# Fitting a nanobody to a DUF4189 protein

A tryptophan on a β-strand marks this site on the target, a DUF4189 domain-containing protein from Nostocales. Around it lie a second tryptophan, a helix bearing a tyrosine, and a polar loop. Every structure and effect on binding here is a model's prediction, presumably sensible but never measured.

Target sequence: MLANTLQKTLLATATVLATLPGLTQVAQAQSRDVFGAIAYSQSTGVYTSVTASSRQEAERRALAHCQRKSRAGDCSVPVWFKNAWGALAVGSNGAYGSGWGYDTNNPRRGRTIAGQYAVQTCRQYGGVNCRVVHTREARY

Starting nanobody: QVQLVESGGGLVQPGGRLRLSCAASGFTSSIMAMQWYRQSPGTERELVAAIFLLGNIPDYGDSVKGRFTISRDNAKTTVYLEMNSLKPEDTATYYCSARTARDEYWGRGTQVTVSS

Predicted complex (target, then binder):
């Protein structure tokens, strides 16, 4: 019974037996998830992004790159994304926001969705003249 | 506390229809998307449909396009999945998820069984 393992986890345990002969995944090795993260230093305006095979690694590497590039102690990771676009928007007054999005049939619309959320979030935090400064795609 | 409450699952004949609901509450950060996934025993979880709340932009997996419709109650953070022309292959546990910029939350799932 795999349903309960999905409350707070990415992967159900392999205790599922119901359709074993018919459940062989032909392309499982090729359908690997790609994660991304954007890191940002508000004090310096430095942003970085990476992709990786796990959320933890994407966030860790984005944060580490931001720390190295900015030399500031205020780097954070406002957004992670999986098989999707992420975006960062910054206001002229220094407020910022982030977002993510995808469209399985039109990947470029995913970038637009991510950007729209980034600007909305920037405005919600009091940003003035919020605009997208960075987008990143996490895609196989 | 954050909650996602799914409802509407059940047993239905092939060609039938069901409507799933997912009500979200307790969020302190903006929800960006609500999604439906499904999983049959022995398979990986599959994206069924998503709705991005800014603009109510829907997206669908290939296997359900034209048969399923995702929608949202504008007054609440509740999303619906209208499932038409159901097939035995649609039999699965259906999970609602909600994503903010930083966090992902999951419901407990609701069973949909399509059989004669």

Numbering runs sequentially along each chain, without an antibody scheme. The central tryptophan is target Trp100, met by binder Ala33, Phe52 and Arg99, one from each binding loop (CDR1, CDR2 and CDR3). Each candidate is made from and compared with the incumbent, the best design so far. All changes are in the binder.

## CDR2 and CDR3 around the tryptophans

With p.Pro58Ala, predicted affinity decreases. Neither residue makes a lasting target contact at this CDR2 position, yet the pose shifts. Contacts do not explain the result, though proline's rigid ring may help shape the loop. The starting design remains the incumbent.

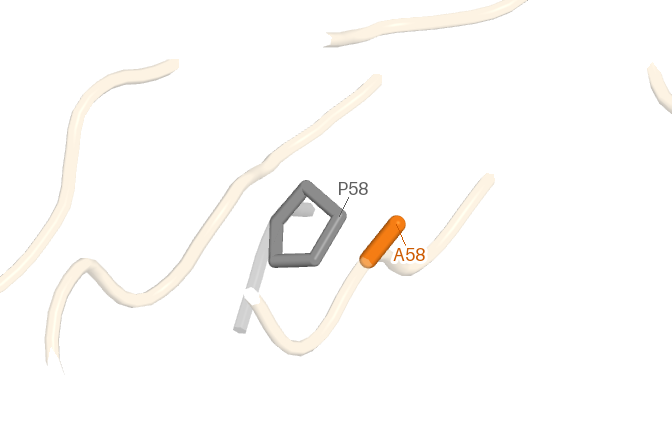
The p.Pro58Ala change, with the old side chain gray and the new one orange; target residues, blue in close-ups, are too distant to appear here. Each close-up shows one of several predicted models, with close polar atoms joined by dashes; the text follows the consensus of the predictions, so the two can differ.

The pair p.Ile57Thr/p.Arg102Gly gives a far poorer predicted binder and is dropped. In the incumbent, Ile57 rests against target Ile113, while binder Arg102 lies on target Pro78 and hydrogen-bonds through its backbone to target Arg55 and Trp80. The candidate cannot be placed reliably. Lost nonpolar surface or a more flexible CDR3 could be responsible.

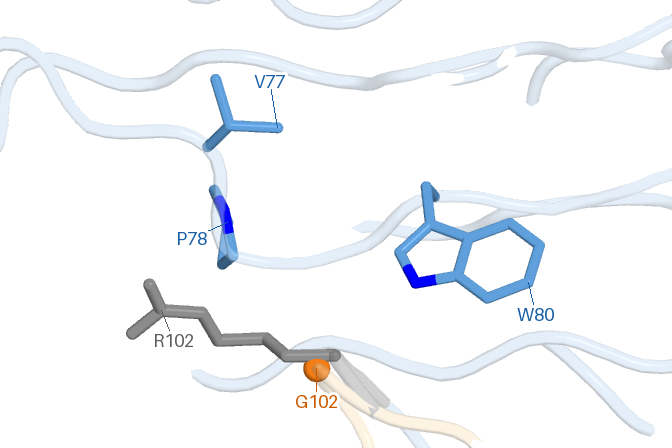
The p.Arg102Gly change, overlaid on the incumbent's pose beside target Val77, Pro78 and Trp80.

For p.Arg99Leu, the predicted effect is strongly negative. Binder Arg99 lies against target Trp80 and Trp100 and hydrogen-bonds to the Trp80 backbone. Leucine is shorter and its side chain cannot donate that bond, which may explain why no convincing complex emerges. Arginine stays.

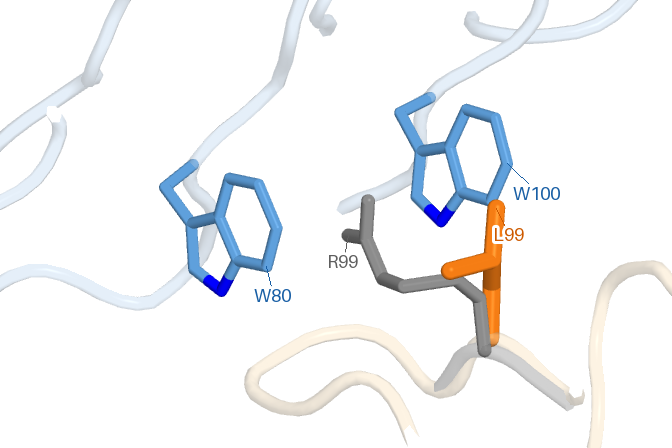
Target Trp80 and Trp100, with p.Arg99Leu laid onto the incumbent's pose.

With p.Leu53Val/p.Ala101Leu, the modelled interaction gets stronger, and both changes carry forward. Binder Val53 preserves the backbone hydrogen bond to target Tyr117. Binder Leu101 reaches target Ser98 as well as Val79, which alanine already touches, so it plausibly covers the strands better.

The pose also shifts. Binder Arg102 gains a salt bridge to target Glu59 and a hydrogen bond to the backbone of target Val77, while nearing the like charge of target Arg55. Hydrogen bonds from binder Ser30 to target Gln124 and from binder Thr100 to target Trp100 disappear. This candidate alone cannot divide the credit between its changes.

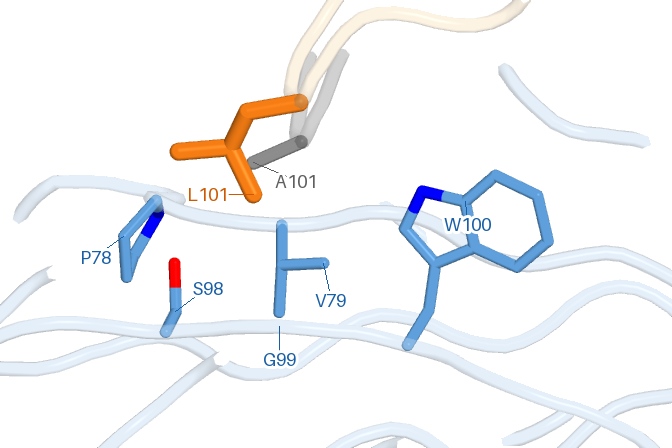
The p.Ala101Leu change among target Val79, Ser98 and Trp100.

The combination p.Leu54Ile/p.Leu101Ile is computed to be unfavorable, so both leucines remain. Binder Ile54 keeps target Gln116 and Tyr117 but loses Gln120. Binder Ile101 trades target Ser98 for Thr121, and binder Ile57 picks up target Arg109. Branching closer to the backbone may fit less well at either changed position.

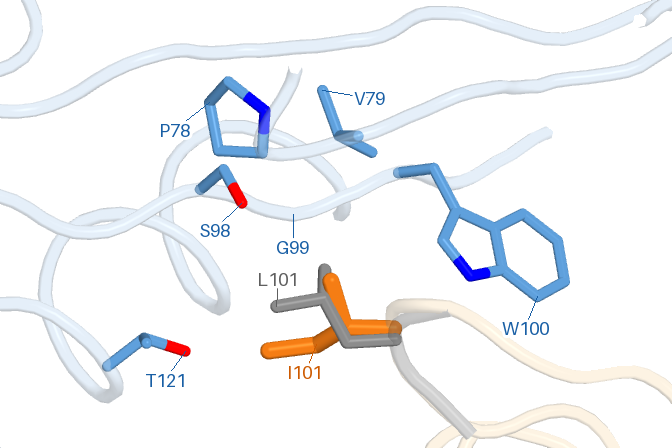
The p.Leu101Ile change near target Val79, Ser98 and Thr121.

## CDR1 and the central strand

Predicted affinity increases with p.Met32Gln, which joins the incumbent. Like methionine, glutamine touches target Tyr117 and bonds to it through the backbone, but it adds a hydrogen bond to target Trp100. An amide of similar length probably suits this spot by supplying a polar partner while preserving packing. Binder framework residues Glu44 and Arg45 also gain contacts with target Gln30.

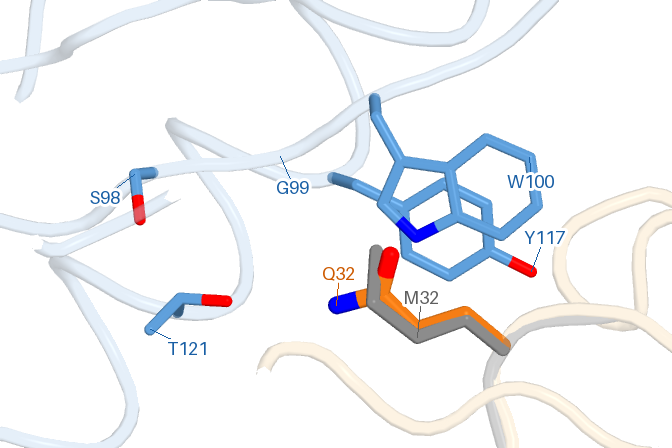
The p.Met32Gln change beside target Trp100 and Tyr117.

## The strands and their flanking loops

With p.Ile57Leu/p.Arg99Ile, the modelled interaction gets much weaker, and the incumbent stands. No dependable pose remains to show binder residue 57 against target Ile113 or binder residue 99 against the tryptophans. Isoleucine at 99 lacks a side-chain donor, as leucine does, making it the likelier cause, although it is not isolated here.

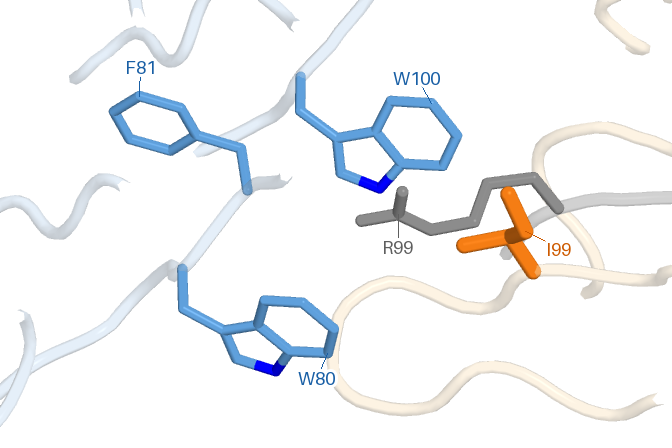
The p.Arg99Ile change with target Trp80, Phe81 and Trp100.

The candidate p.Asp59Gly/p.Arg102Lys is a much poorer predicted binder and is set aside. Binder Asp59 lies along target Tyr102, Asp103 and Thr104 and hydrogen-bonds to Thr104, whereas glycine holds no stable contact. Binder Lys102 makes backbone bonds but loses arginine's links to target Glu59 and Val77, so charge alone seems insufficient to keep them. The bond from binder Gln35 to target Tyr102 also goes, as do the contacts with target Gln30. Either change could dominate.

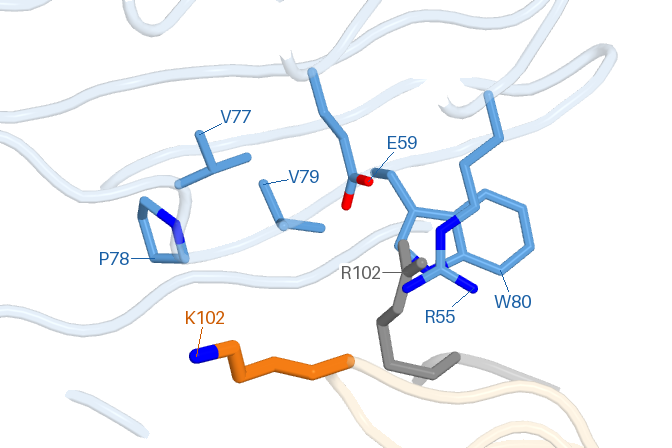
The p.Arg102Lys change among target Arg55, Glu59, Val77 and Trp80.

The reversion p.Leu101Ala has a large negative predicted effect, so leucine is retained. Leucine sits against target Val79 and Ser98, while alanine only grazes that surface. New hydrogen bonds from binder Gln32 and Thr100 to the target's central strand apparently do not compensate. This single change suggests that leucine's bulk contributed to the earlier gain from p.Leu53Val/p.Ala101Leu.

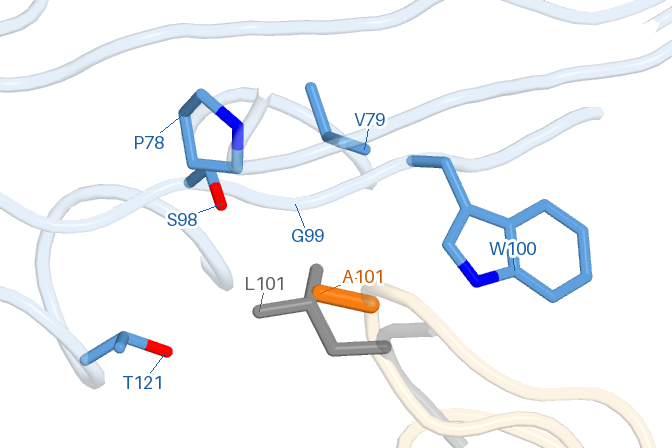
The p.Leu101Ala change facing target Val79, Ser98 and Trp100.

## The aromatic centre

With p.Phe52Arg, predicted affinity decreases sharply. The incumbent's Phe52 nestles among target Trp100, Gly101, Tyr102, Ile113 and Tyr117. Arginine yields no trustworthy placement, probably because this largely nonpolar patch suits a ring better than a flexible, charged chain. Phenylalanine stays.

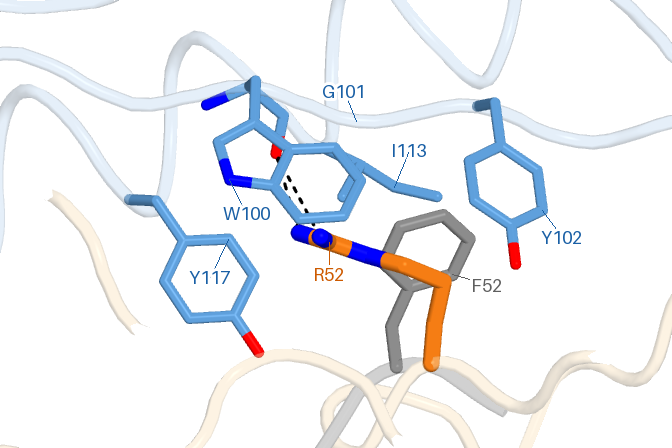
The p.Phe52Arg change amid target Trp100, Tyr102, Ile113 and Tyr117.

The change p.Arg99Lys is computed to be favorable and enters the incumbent. Lysine keeps arginine's packing against target Trp80 and Trp100 and its bond to the Trp80 backbone. The gains lie nearby: binder Gln32 now rests on target Trp100 and bonds to its backbone, and binder Thr100 regains its own backbone bond to that residue. The slimmer cation may let these neighbours settle closer.

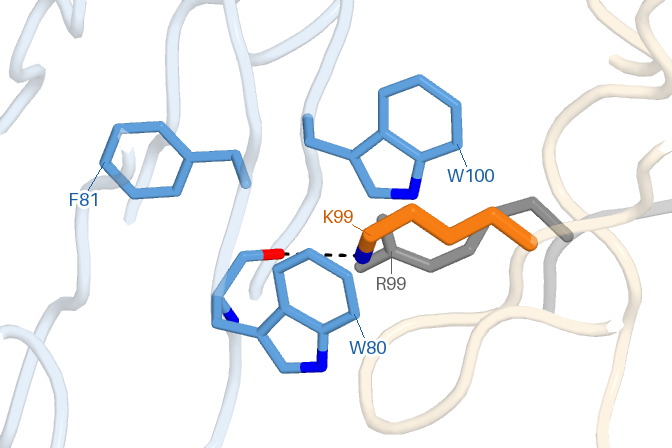
The p.Arg99Lys change beside target Trp80, Phe81 and Trp100.

For p.Phe52Glu, the modelled interaction gets far weaker, and the change is discarded. The ring that meets target Trp100, Tyr102 and Tyr117 is gone, and the binder's position becomes uncertain. Since both charges fare badly here, the likely problem is losing nonpolar packing and burying a charge of either sign.

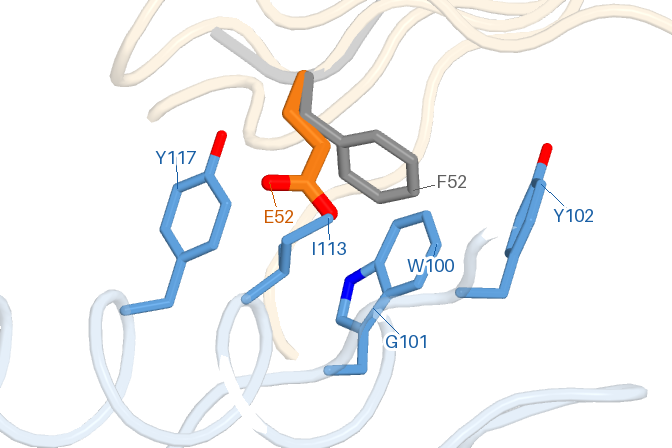
The p.Phe52Glu change, overlaid on the incumbent's pose among target Trp100, Tyr102 and Tyr117.

## Around the rim of the site

The pair p.Gln35Tyr/p.Leu101Ile is computed to be highly unfavorable and is not kept. Binder Gln35 hydrogen-bonds to target Tyr102, while binder Leu101 covers target Val79, Ser98 and Gly99 and pairs backbones with target Trp80. The candidate has no reliable pose. Tyrosine may crowd its site, but isoleucine at 101 also appears in an earlier poorer candidate, so neither can be singled out.

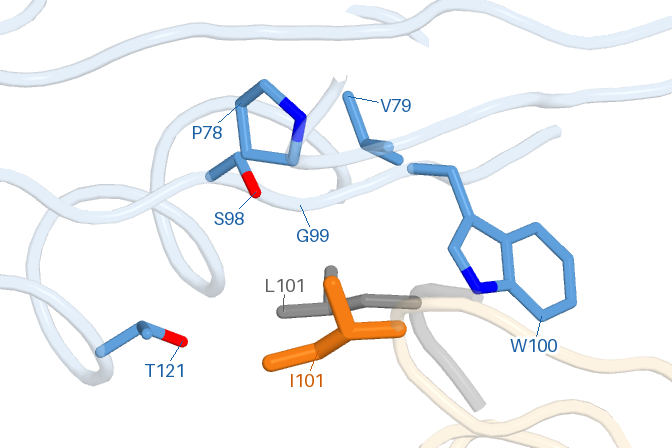
The p.Leu101Ile change, superposed on the incumbent's pose near target Val79, Ser98 and Gly99.

With p.Gln32Pro/p.Arg102Gln, predicted affinity decreases steeply, leaving the incumbent in place. No clear arrangement is predicted. Proline removes the amide facing target Trp100 and constrains CDR1, while neutral glutamine cannot reproduce arginine's salt bridge to target Glu59. Either loss could matter.

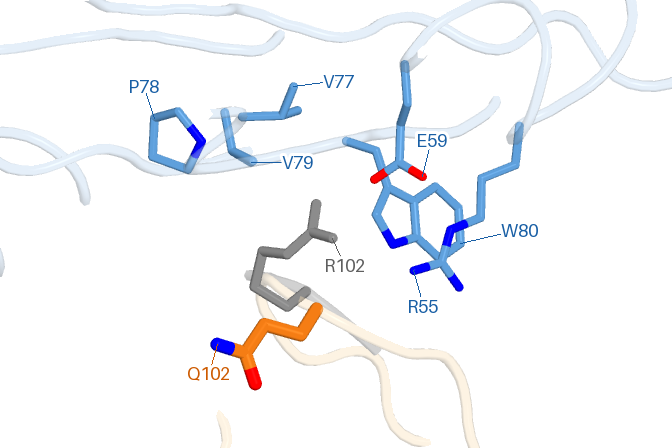
The p.Arg102Gln change, laid onto the incumbent's pose by target Arg55, Glu59 and Val77.

The predicted effect of p.Leu54Val/p.Asp103Tyr is strongly negative, and neither change is retained. Binder Leu54 lies along target Gln116, Tyr117 and Gln120, whereas binder Asp103 only brushes target Arg55 and Trp80. Valine may be too short for the helix, or tyrosine may disturb CDR3. Without a credible pose, contacts cannot settle the question.

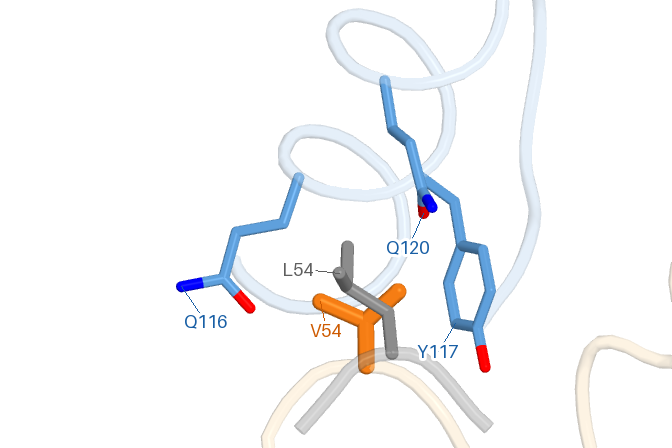
The p.Leu54Val change against target Gln116, Tyr117 and Gln120.

Introducing p.Lys99Phe/p.Leu101Arg makes a far poorer predicted binder, which is rejected. Its placement is unresolved. Phenylalanine cannot supply lysine's bond to the backbone of target Trp80, echoing the other nonpolar replacements at 99. Arginine, meanwhile, brings charge to the spot where leucine covers target Val79. Both may contribute.

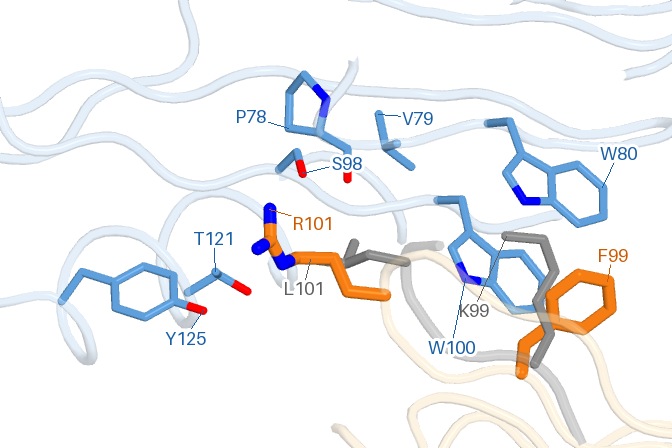
The p.Lys99Phe/p.Leu101Arg changes, overlaid on the incumbent's pose with target Val79, Trp80, Ser98 and Trp100.

With p.Asp59Glu, the modelled interaction gets much weaker, so aspartate remains. Binder Asp59 bonds to both the side chain and backbone of target Thr104 despite the nearby negative charge of target Asp103. Glutamate gives no dependable pose. Its extra methylene may spoil the hydrogen-bond geometry while leaving the repulsion.

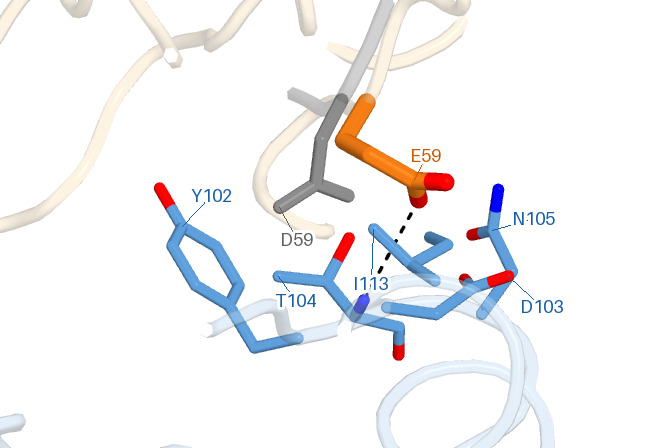
The p.Asp59Glu change beside target Tyr102, Asp103 and Thr104.

## The whole interface

The best design overall carries p.Met32Gln/p.Leu53Val/p.Arg99Lys/p.Ala101Leu. It is a far better predicted binder than the starting nanobody, and its interface is modelled with confidence.

Final sequence: QVQLVESGGGLVQPGGRLRLSCAASGFTSSIQAMQWYRQSPGTERELVAAIFVLGNIPDYGDSVKGRFTISRDNAKTTVYLEMNSLKPEDTATYYCSAKTLRDEYWGRGTQVTVSS

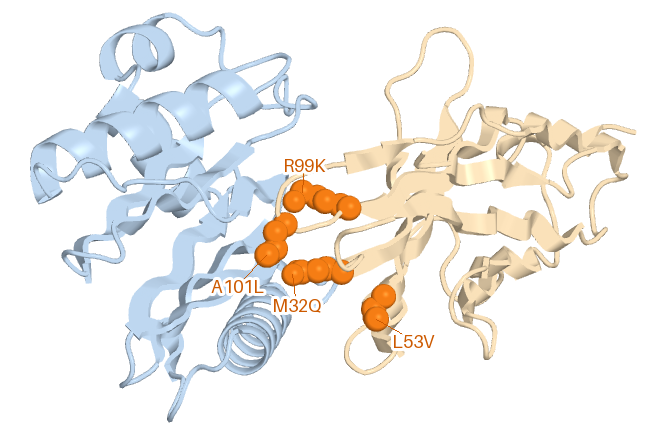
The final complex, with the target pale blue, the binder pale orange and the side chains that differ from the start as orange spheres.

At the centre, the predictions favor phenylalanine at binder position 52 for the target's aromatic patch and glutamine at 32 to hydrogen-bond with target Trp100. They favor a long, positively charged donor at binder position 99, preferably lysine, against both tryptophans, and leucine at 101 to cover target Val79 and Ser98.

At the edges, they favor the short acid of binder Asp59 beside target Thor104. Binder Arg102 facing target Glu59 and binder Leu54 along the helix also appear worth keeping, though that evidence comes only from paired changes. The predictions argue against charge at binder position 52, nonpolar residues at 99, a small side chain at 101, a longer acid at 59 and alanine in place of the proline at 58.